A phenylalanine near the N-terminus of aspartate 1-decarboxylase marks out the binding site on this target. In the starting design, a 69-residue minibinder, two helices gather around that residue while a short strand pairs with its backbone.

Target sequence: MLRFALKSKIHRAKVTHTNLYYEGSITIDEDLLVATDIKPNELVQVVNLNTGARFESYAIRGEKGTGIIGLNGGAARLGQIGDYLLIFTFCLIETVDFSSHKPKIIRVDEQNKPMK

Starting binder sequence: NWLKEIFDRMIDQLIAADEEEDDEELLKGVSIEYDPDDPNNPAAGKSKEEVIAAFLEYNGSYFGDDAPQ

Co-folded model of the target and the binder:
Amino acid sequence: MLRFALKSKIHRAKVTHTNLYYEGSITIDEDLLVATDIKPNELVQVVNLNTGARFESYAIRGEKGTGIIGLNGGAARLGQIGDYLLIFTFCLIETVDFSSHKPKIIRVDEQNKPMK
Amino acid sequence: NWLKEIFDRMIDQLIAADEEEDDEELLKGVSIEYDPDDPNNPAAGKSKEEVIAAFLEYNGSYFGDDAPQ
């Protein structure tokens, strides 16, 4: 029996860049991608906490250690610099494995550096 | 898209759990079972193989990291 479960969550990442002329994607500091096991080109589900907008986009690598969170292409119309985001990925798991499942969750500070 | 509905329901639960200061125990418990026999389940009438294939196709990047050139 399968279940849909949370794989990854980045809590309250702050938008640092928008680029309307780039292909539709979300740029995420590679440190955050590694910490949450989000693969380059993986589809992420995004909630903009400031506006309530929900959208999905493909993650691309941002320069490691910069705290970059970039909304590119159509995503740039769904938020602005300074907005806070929840960023999720999901997985399929067998129900028998669910009790041992540990989603990879991080919270970030105002510079988008991992905390806790 | 039935898969998007599942993700939206997941997000609803995750936002509700988030209001409790991002408690990892609550977030860890958020899930939706694949139940093909429940008419209210967005995956109703779909086989396990169809669900896996749709999930992988929709999330394309899950495979794209290792795709042949």
């Amino acid at each position: 029996m399968l279940r849909f479960a949370l794989k990854s969550k980045i809590h309250r990442a702050k938008v640092t860049h928008t680029n309307l002329y780039y292909e539709g994607s979300i740029t995420i500091d590679e440190d955050l991608l590694v910490a949450t096991d989000i693969k380059p080109n993986e589809l992420v589900q995004v909630v903009n906490l400031n506006t309530g907008a929900r959208f999905e986009s493909y993650a691309i690598r941002g320069e490691k250690g910069t705290g970059i969170i970039g909304l590119n292409g159509g995503a740039a119309r769904l938020g602005q610099i300074g907005d806070y985001l929840l960023i999720f990925t999901f997985c399929l798991i067998e129900t028998v494995d669910f009790s041992s499942h540990k989603p990879k969750i991080i919270r970030v500070d105002e510079q988008n550096k991992p905390m806790k | 898209n039935w898969l998007k509905e599942i993700f939206d329901r997941m997000i609803d639960q995750l936002i509700a759990a988030d209001e409790e200061e991002d408690d990892e125990e609550l977030l860890k418990g958020v899930s939706i079972e694949y139940d093909p026999d429940d008419p209210n389940n967005p995956a109703a009438g779909k086989s396990k193989e169809e669900v896996i294939a749709a999930f992988l196709e929709y999330n394309g990047s899950y495979f794209g990291d290792d795709a042949p050139q």

Nothing here is measured: the structures are computed, and each effect on binding is a judgment drawn from a model's assessment of the interface. Mutations are always in the binder. Each variant is built on and compared with the working design, meaning the best so far, and its mutations are dropped unless stated otherwise.

## Variant 1: K4Q+M10S+I15W

All three mutations lie in the first helix. K4 hydrogen-bonds to target Q45, M10 rests against target F4, A5 and F90, and I15 meets target V47.

Predicted binding is weaker. W15 reaches target L49 as well as V47, but Q4 loses the hydrogen bond and S10 keeps only target F90. A small polar serine is probably a poor substitute for methionine on this nonpolar patch, though the other mutations may share the blame.

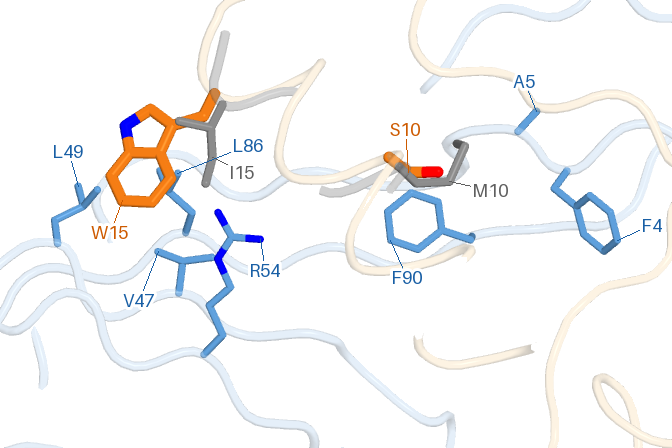
I15W and M10S near target F4, A5, V47, L49 and F90, with old side chains in gray, new ones in orange and target residues in blue. Only one of the repeated predictions is pictured each time, with dashes for its possible hydrogen bonds; a bond that most other predictions lack is treated as absent in the text.

## Variant 2: L27Y+N40D+K48R

L27, in the second helix, leans on target I105, and loop residue N40 has no lasting contact. K48, in the third helix, touches target L2 and forms a salt bridge with target E94.

The prediction is essentially unchanged. Y27 stays on target I105 and adds hydrogen bonds to target K9 and R107, while R48 does the same job as lysine. Binder D18 loses its hydrogen bond to target H11, which may offset the gains.

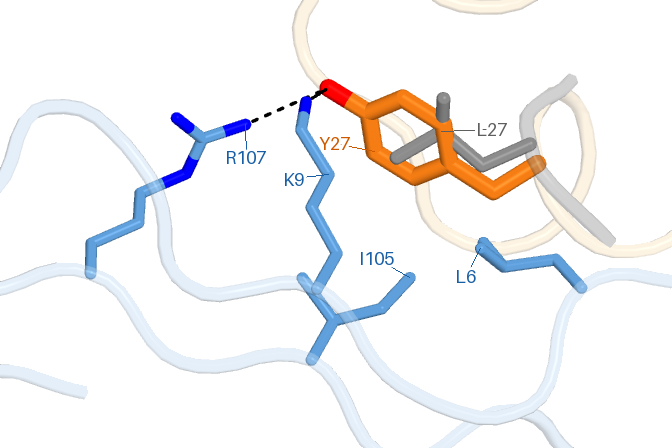
L27Y beside target L6, K9, I105 and R107.

## Variant 3: K4L+F7W+I52M

In the first helix, K4 hydrogen-bonds to target Q45 and F7 lies against target Q45 and F90. I52, in the third helix, contacts target L2.

The set is predicted to be harmless. W7 and M52 keep their predecessors' partners, and W7 also reaches target F4, so both positions seem to accept another large hydrophobic residue. L4 gives up the hydrogen bond, suggesting that this bond is dispensable.

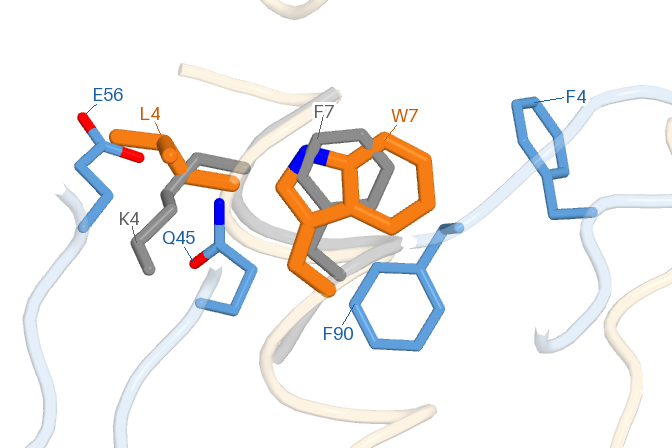
F7W and K4L with target F4, Q45, E56 and F90.

## Variant 4: E24V+E33D+N59H

E33, on the binder's strand, lies against target M1 and R3 and forms a salt bridge with the latter. E24 in the second helix only grazes target I105, as N59 in the third does target L43.

This variant comes out level with the working design. The shorter D33 loses the packing but retains the salt bridge, so either acid appears adequate. V24 and H59 stay at the margins of the interface.

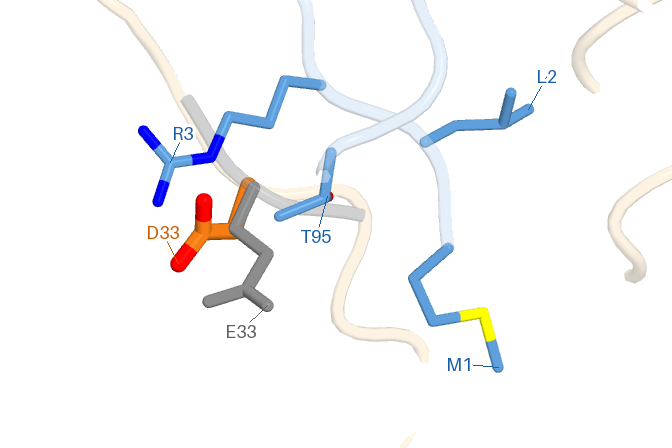
E33D near target M1, L2, R3 and T95.

## Variant 5: K28V+V30Y+I32A

K28, in the second helix, rests on target P103, and loop residue V30 skims target F4, A5, L6 and F98. I32, on the strand, both packs against target F4 and pairs with its backbone.

By the model, this variant is less likely to bind. Y30 now makes the backbone bond to target F4, and A32 pairs with target L2 instead. The strand seems to have slipped by two residues, which would also explain the lost packing on target P103 and I105.

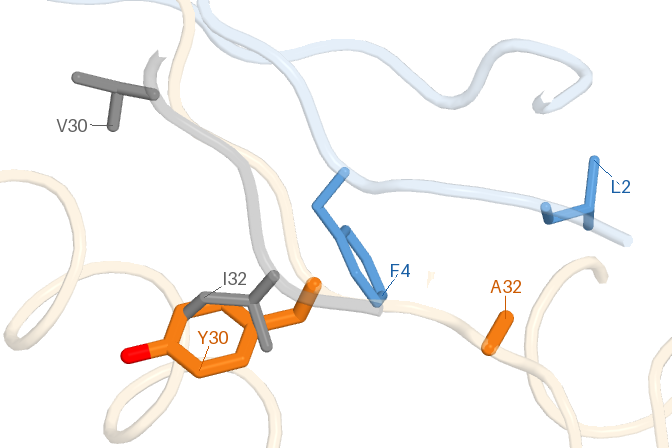
I32A and V30Y with target L2 and F4, the old binder laid onto the new pose.

## Variant 6: E21Q+V30F+D65Y

These are all loop positions. E21 and D65 have no stable target partner, and V30 makes only glancing contact around target F4 and F98.

The variant comes out behind in the prediction. F30 engages no more than valine does, Q21 stays free, and Y65 gains a contact with target L92. The contacts do not explain the setback.

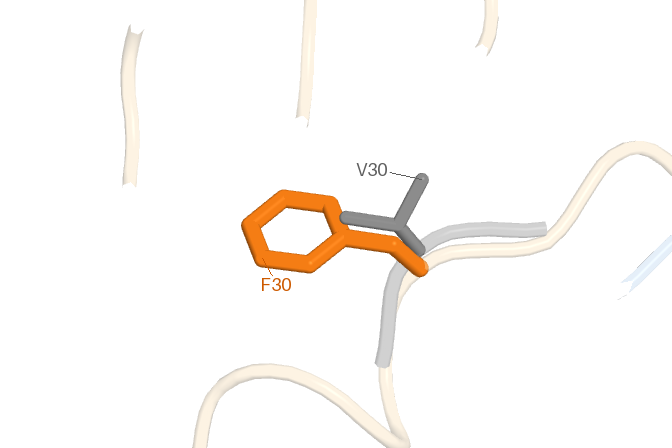
V30F, with no target residue near enough to be drawn.

## Variant 7: I6A+D12E+L27S

In the first helix, I6 touches target F4 and D12 forms a salt bridge with target R54. L27, in the second, sits against target I105.

Predicted binding holds steady. A6 lets go of target F4, E12 preserves the salt bridge, and S27 trades its packing for a hydrogen bond to target K9. New salt bridges from binder D18 and D23, to target R12 and R107 respectively, may make up for the lost hydrophobic contact.

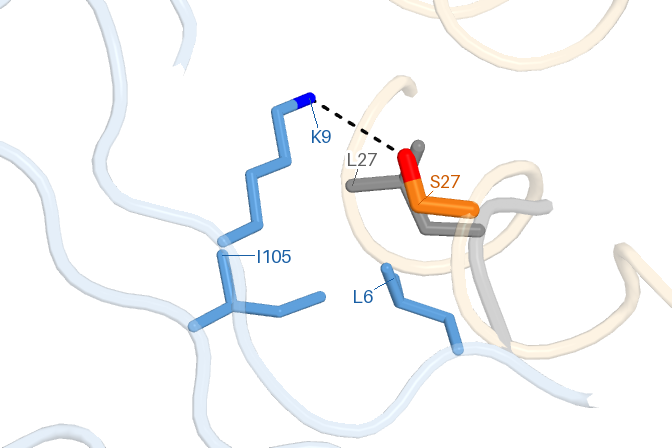
L27S beside target L6, K9 and I105.

## Variant 8: I6K+I11Q+E33D

I6 contacts target F4, and I11, further along the first helix, nestles among target Q45, R54, F88 and F90. Strand residue E33 engages target M1 and R3.

The result is a far poorer predicted binder. The model cannot place it reliably, so there are no new contacts to interpret. E33D is tolerated in variant 4, which points toward the other two mutations. Burying a charge and a polar amide beside the target's aromatic rings is plausibly costly, since both must shed water.

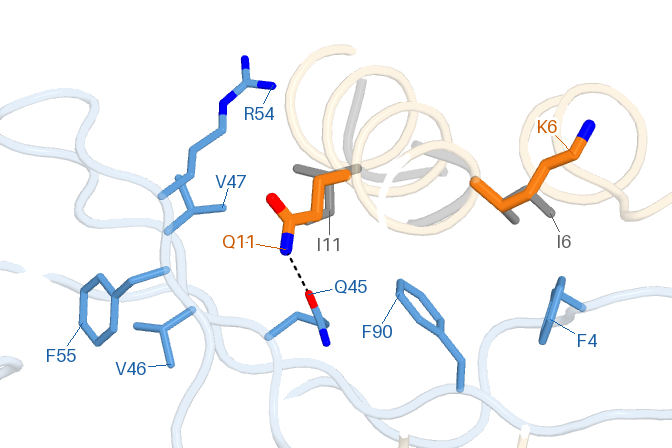
I11Q and I6K with target F4, Q45, V47, R54 and F90.

## Variant 9: D8N+K28R+N40D

D8, in the first helix, has a backbone hydrogen bond with target R54. K28 lies on target P103, and loop residue N40 has no regular partner.

The model sees little difference. N8 largely withdraws from target R54, while R28 keeps target P103 and adds a hydrogen bond to the backbone of target S99. Binder E33 also loses its salt bridge to target R3. These polar contacts may be minor, or the changes may cancel.

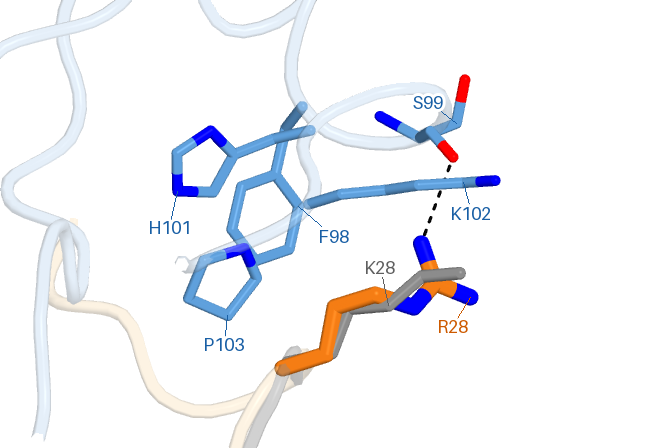
K28R near target F98, S99, H101 and P103.

## Variant 10: G29F+Y58F+N59L

G29, at the end of the second helix, brushes target F98. In the third helix, binder Y58 lies against target L43 and E56 and hydrogen-bonds to the latter, while N59 hardly reaches target L43.

Together these mutations are predicted to be harmful. F58 keeps the packing without the hydrogen bond, and neither F29 nor L59 gains a firm contact. No single cause stands out. Replacing glycine might strain the end of the helix, and contacts with target R3, H11 and Q45 are also lost elsewhere.

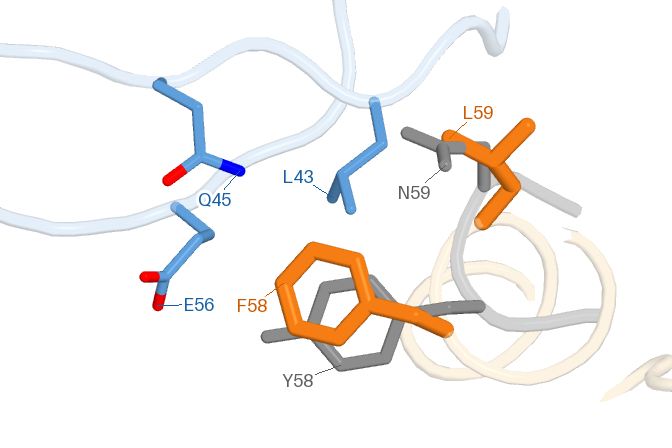
Y58F and N59L facing target L43, Q45 and E56.

## Variant 11: I6V+F55I+Y62H

Binder F55, in the third helix, fits among target F4, F90, C91 and L92. I6 also touches target F4, and loop residue Y62 lightly meets target E42.

Binding is predicted to weaken. V6 holds its contact and H62 picks up target L43, but I55 retains only target L92. The likeliest reason is that isoleucine cannot span the hydrophobic surface that the phenyl ring covers.

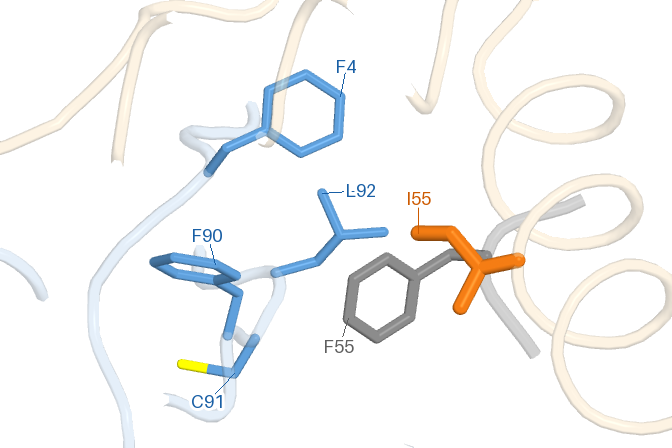
F55I among target F4, F90, C91 and L92.

## Variant 12: L3V+F55D+D65L

L3, early in the first helix, contacts target F4. Binder F55 covers target F4, F90, C91 and L92, and loop residue D65 has no settled contact.

This variant is much less likely to bind, by the model. V3 disengages, L65 finds no partner, and D55 touches only target F4 and L92. A carboxylate against these nonpolar residues probably adds a desolvation penalty to the loss of the ring.

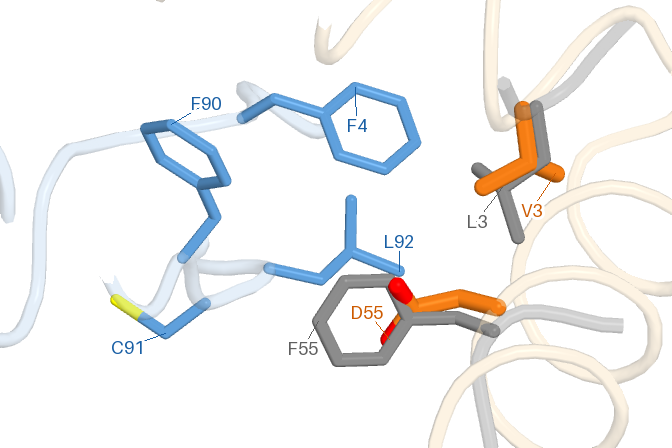
F55D and L3V with target F4, F90, C91 and L92.

## Variant 13: L14F+E21L+I52V

L14, in the first helix, sits against target L6, F88 and F90. I52 in the third helix meets target L2, and loop residue E21 makes no lasting contact.

The prediction puts this variant behind the working design. F14 has the same partners as leucine, L21 has none, and the shorter V52 scarcely reaches target L2. Looser packing there or crowding by the larger ring could be responsible.

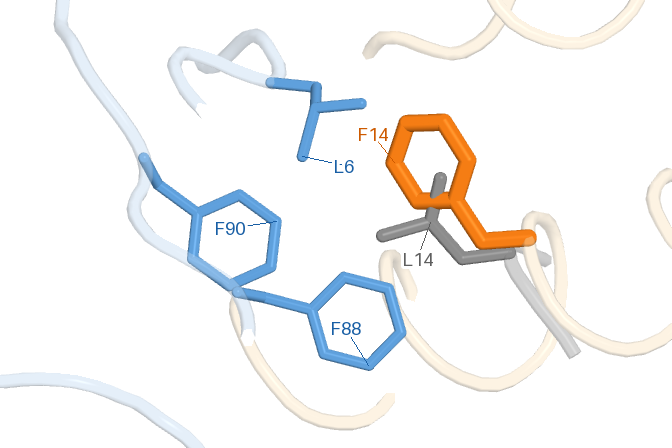
L14F against target L6, F88 and F90.

## Variant 14: I11T+E21H+L27F

I11 contacts target Q45, R54, F88 and F90 from the first helix, and L27 contacts target I105 from the second. E21, in the loop between them, is unengaged.

The combination is predicted to be neutral. T11 keeps only target R54, while F27 lies on target K9 and I105. Binder F7, I15 and D18 each find extra packing, which may compensate. Position 11 can apparently take a small, partly polar residue that is branched like isoleucine.

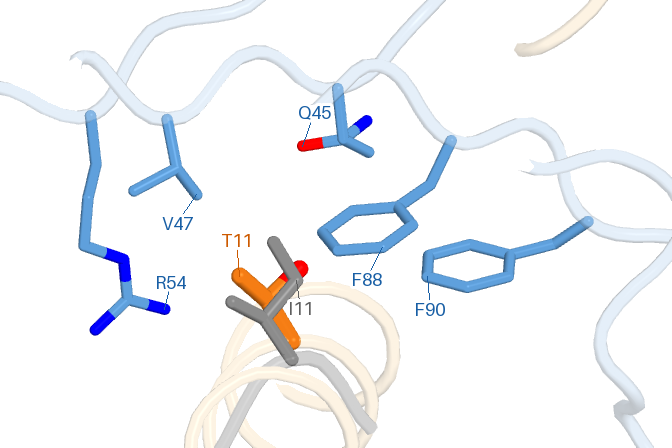
I11T near target Q45, V47, R54, F88 and F90.

## Variant 15: K48R+Y58E+N59T

All three mutations are in the third helix. K48 engages target L2 and E94, binder Y58 rests on target L43 and hydrogen-bonds to target E56, and N59 just skims target L43.

This variant comes out ahead in the prediction and becomes the working design, with all three mutations kept. T59 forms a backbone-to-backbone hydrogen bond with target L43, and binder F63 gains target I93. R48 repeats lysine's contacts, as in variant 2. E58 still touches target L43 but puts a negative charge near target E56, which would normally be unfavorable. Better seating of the backbone around T59 may outweigh that, although no variant isolates its effect.

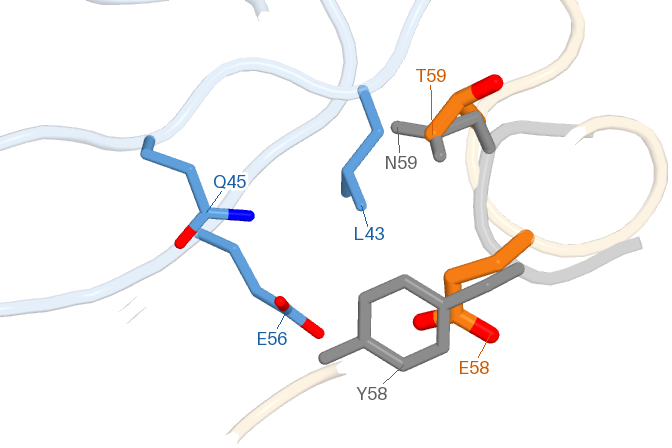
Y58E and N59T facing target L43, Q45 and E56.

## Variant 16: I15V+L27D+A67L

I15 in the first helix touches target V47, and L27 in the second touches target I105. A67, in the C-terminal loop, has no steady partner.

Predicted binding is stronger, and these three mutations join the working design. V15 keeps target V47 and L67 remains free. D27 lies against target L6, K9 and I105 and forms a salt bridge with that lysine. Nearby, binder D23 and E24 take over from D22 in pairing with target R107.

Charge complementarity with this basic patch is a plausible explanation. Variants with tyrosine, serine or phenylalanine at position 27 also reach target K9, but they bring no charge there and show no predicted gain.

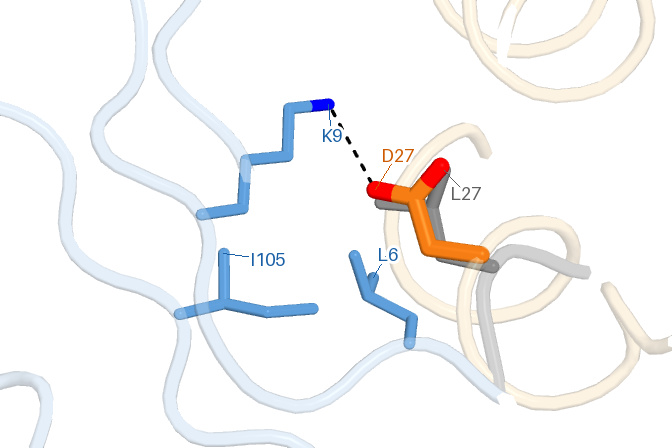
L27D beside target L6, K9 and I105.

## Variant 17: L14F+D18W+E24D

L14 sits on target L6, F88 and F90. One helical turn along, D18 forms a salt bridge with target K9, hydrogen-bonds to target H11 and touches target L86. E24 engages target I105 and R107.

This is a poorer predicted binder than the working design. W18 spreads over target H11, R12 and L49 but forfeits both polar bonds, and D24 keeps its salt bridge while leaving target I105. Losing the acid beside target K9 is a likely cost. F14 keeps its partners, yet it also appears in variant 13, so its bulk may contribute.

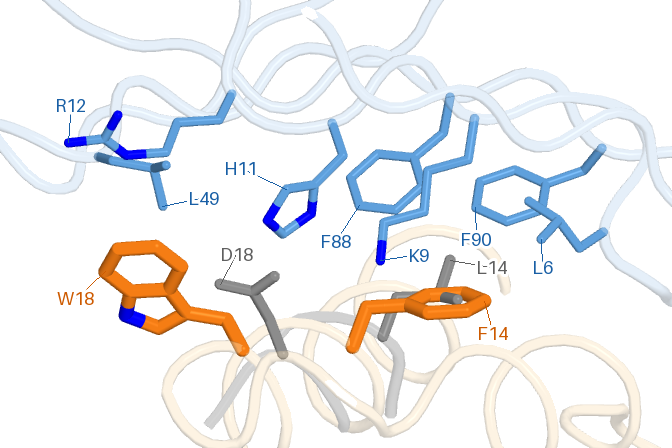
L14F and D18W with target L6, K9, H11, R12, L49, F88 and F90.

## Variant 18: K28A+S31A+S61D

K28 rests on target P103. S31, on the strand, hydrogen-bonds to target R3 and touches target F98, and loop residue S61 lies against target E42.

The model rates these mutations as harmful. Both alanines preserve the packing, but A31 lacks the hydrogen bond. D61 leaves target E42, perhaps because the two acids repel. Either serine replacement could account for the decline.

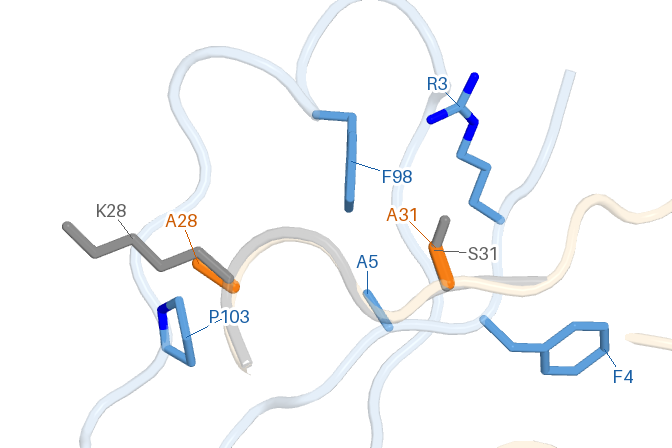
S31A and K28A near target R3, F4, A5, F98 and P103.

## Variant 19: M10R+D18K+T59R

In the first helix, M10 covers target F4, A5 and F90, and D18 engages target K9, H11 and L86. T59, in the third, lies against target L43 and pairs with its backbone.

Predicted binding is far weaker. R10 holds only target F90, and K18 is left with a faint contact to target H11. R59 keeps the backbone bond, so suspicion falls mainly on the other two. One brings a charge to a hydrophobic patch, and the other reverses the charge facing target K9.

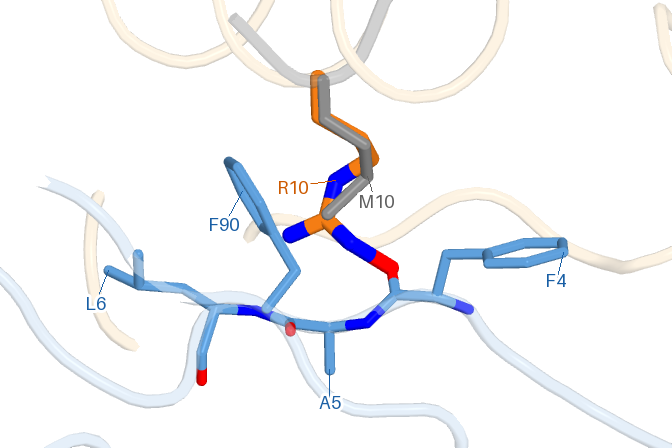
M10R with target F4, A5, L6 and F90.

## The resulting design

The best design overall is variant 16, which differs from the start by I15V+L27D+K48R+Y58E+N59T+A67L. It is a better predicted binder than the starting design, and its interface is modelled with confidence.

Final binder sequence: NWLKEIFDRMIDQLVAADEEEDDEELDKGVSIEYDPDDPNNPAAGKSREEVIAAFLEETGSYFGDDLPQ

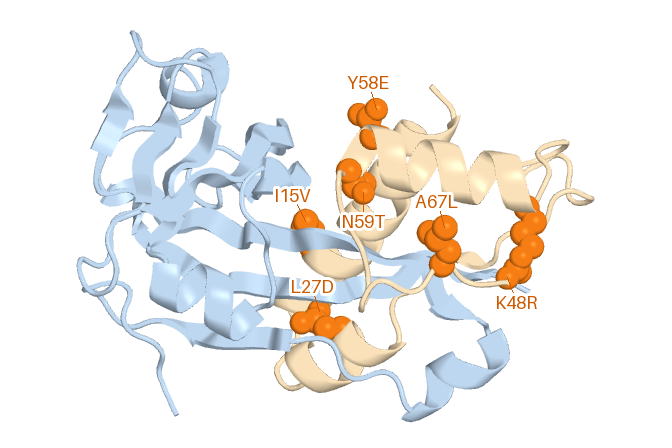
The whole final complex, with the target in pale blue, the binder in pale orange and side chains that differ from the start as orange spheres.

## What this target wants

The predictions favor a hydrophobic core over target F4, L6, F88, F90 and L92. On the binder, that means an aromatic ring at 55, a long nonpolar side chain such as methionine at 10, and leucine rather than phenylalanine at 14. An aromatic residue at 7, isoleucine or threonine at 11, and isoleucine or methionine at 52 complete the packing.

Around the core, they favor backbone pairing from binder I32, Y34 and T59 to target F4, L2 and L43 respectively, with serines retained at 31 and 61. Acids at binder positions 18 and 27 suit target K9, acids at 23 and 24 suit target R107, and one at 12 suits target R54. Lysine or arginine at 48 serves target E94.

The changes to avoid are charged residues in or beside the core, as at 6, 10 and 55, which feature in all the largest predicted losses. Shrinking 10 or 55, removing the acid at 18 and shifting the strand's register also accompany weaker predicted binding. Because every variant combines mutations, each single-position preference is an inference.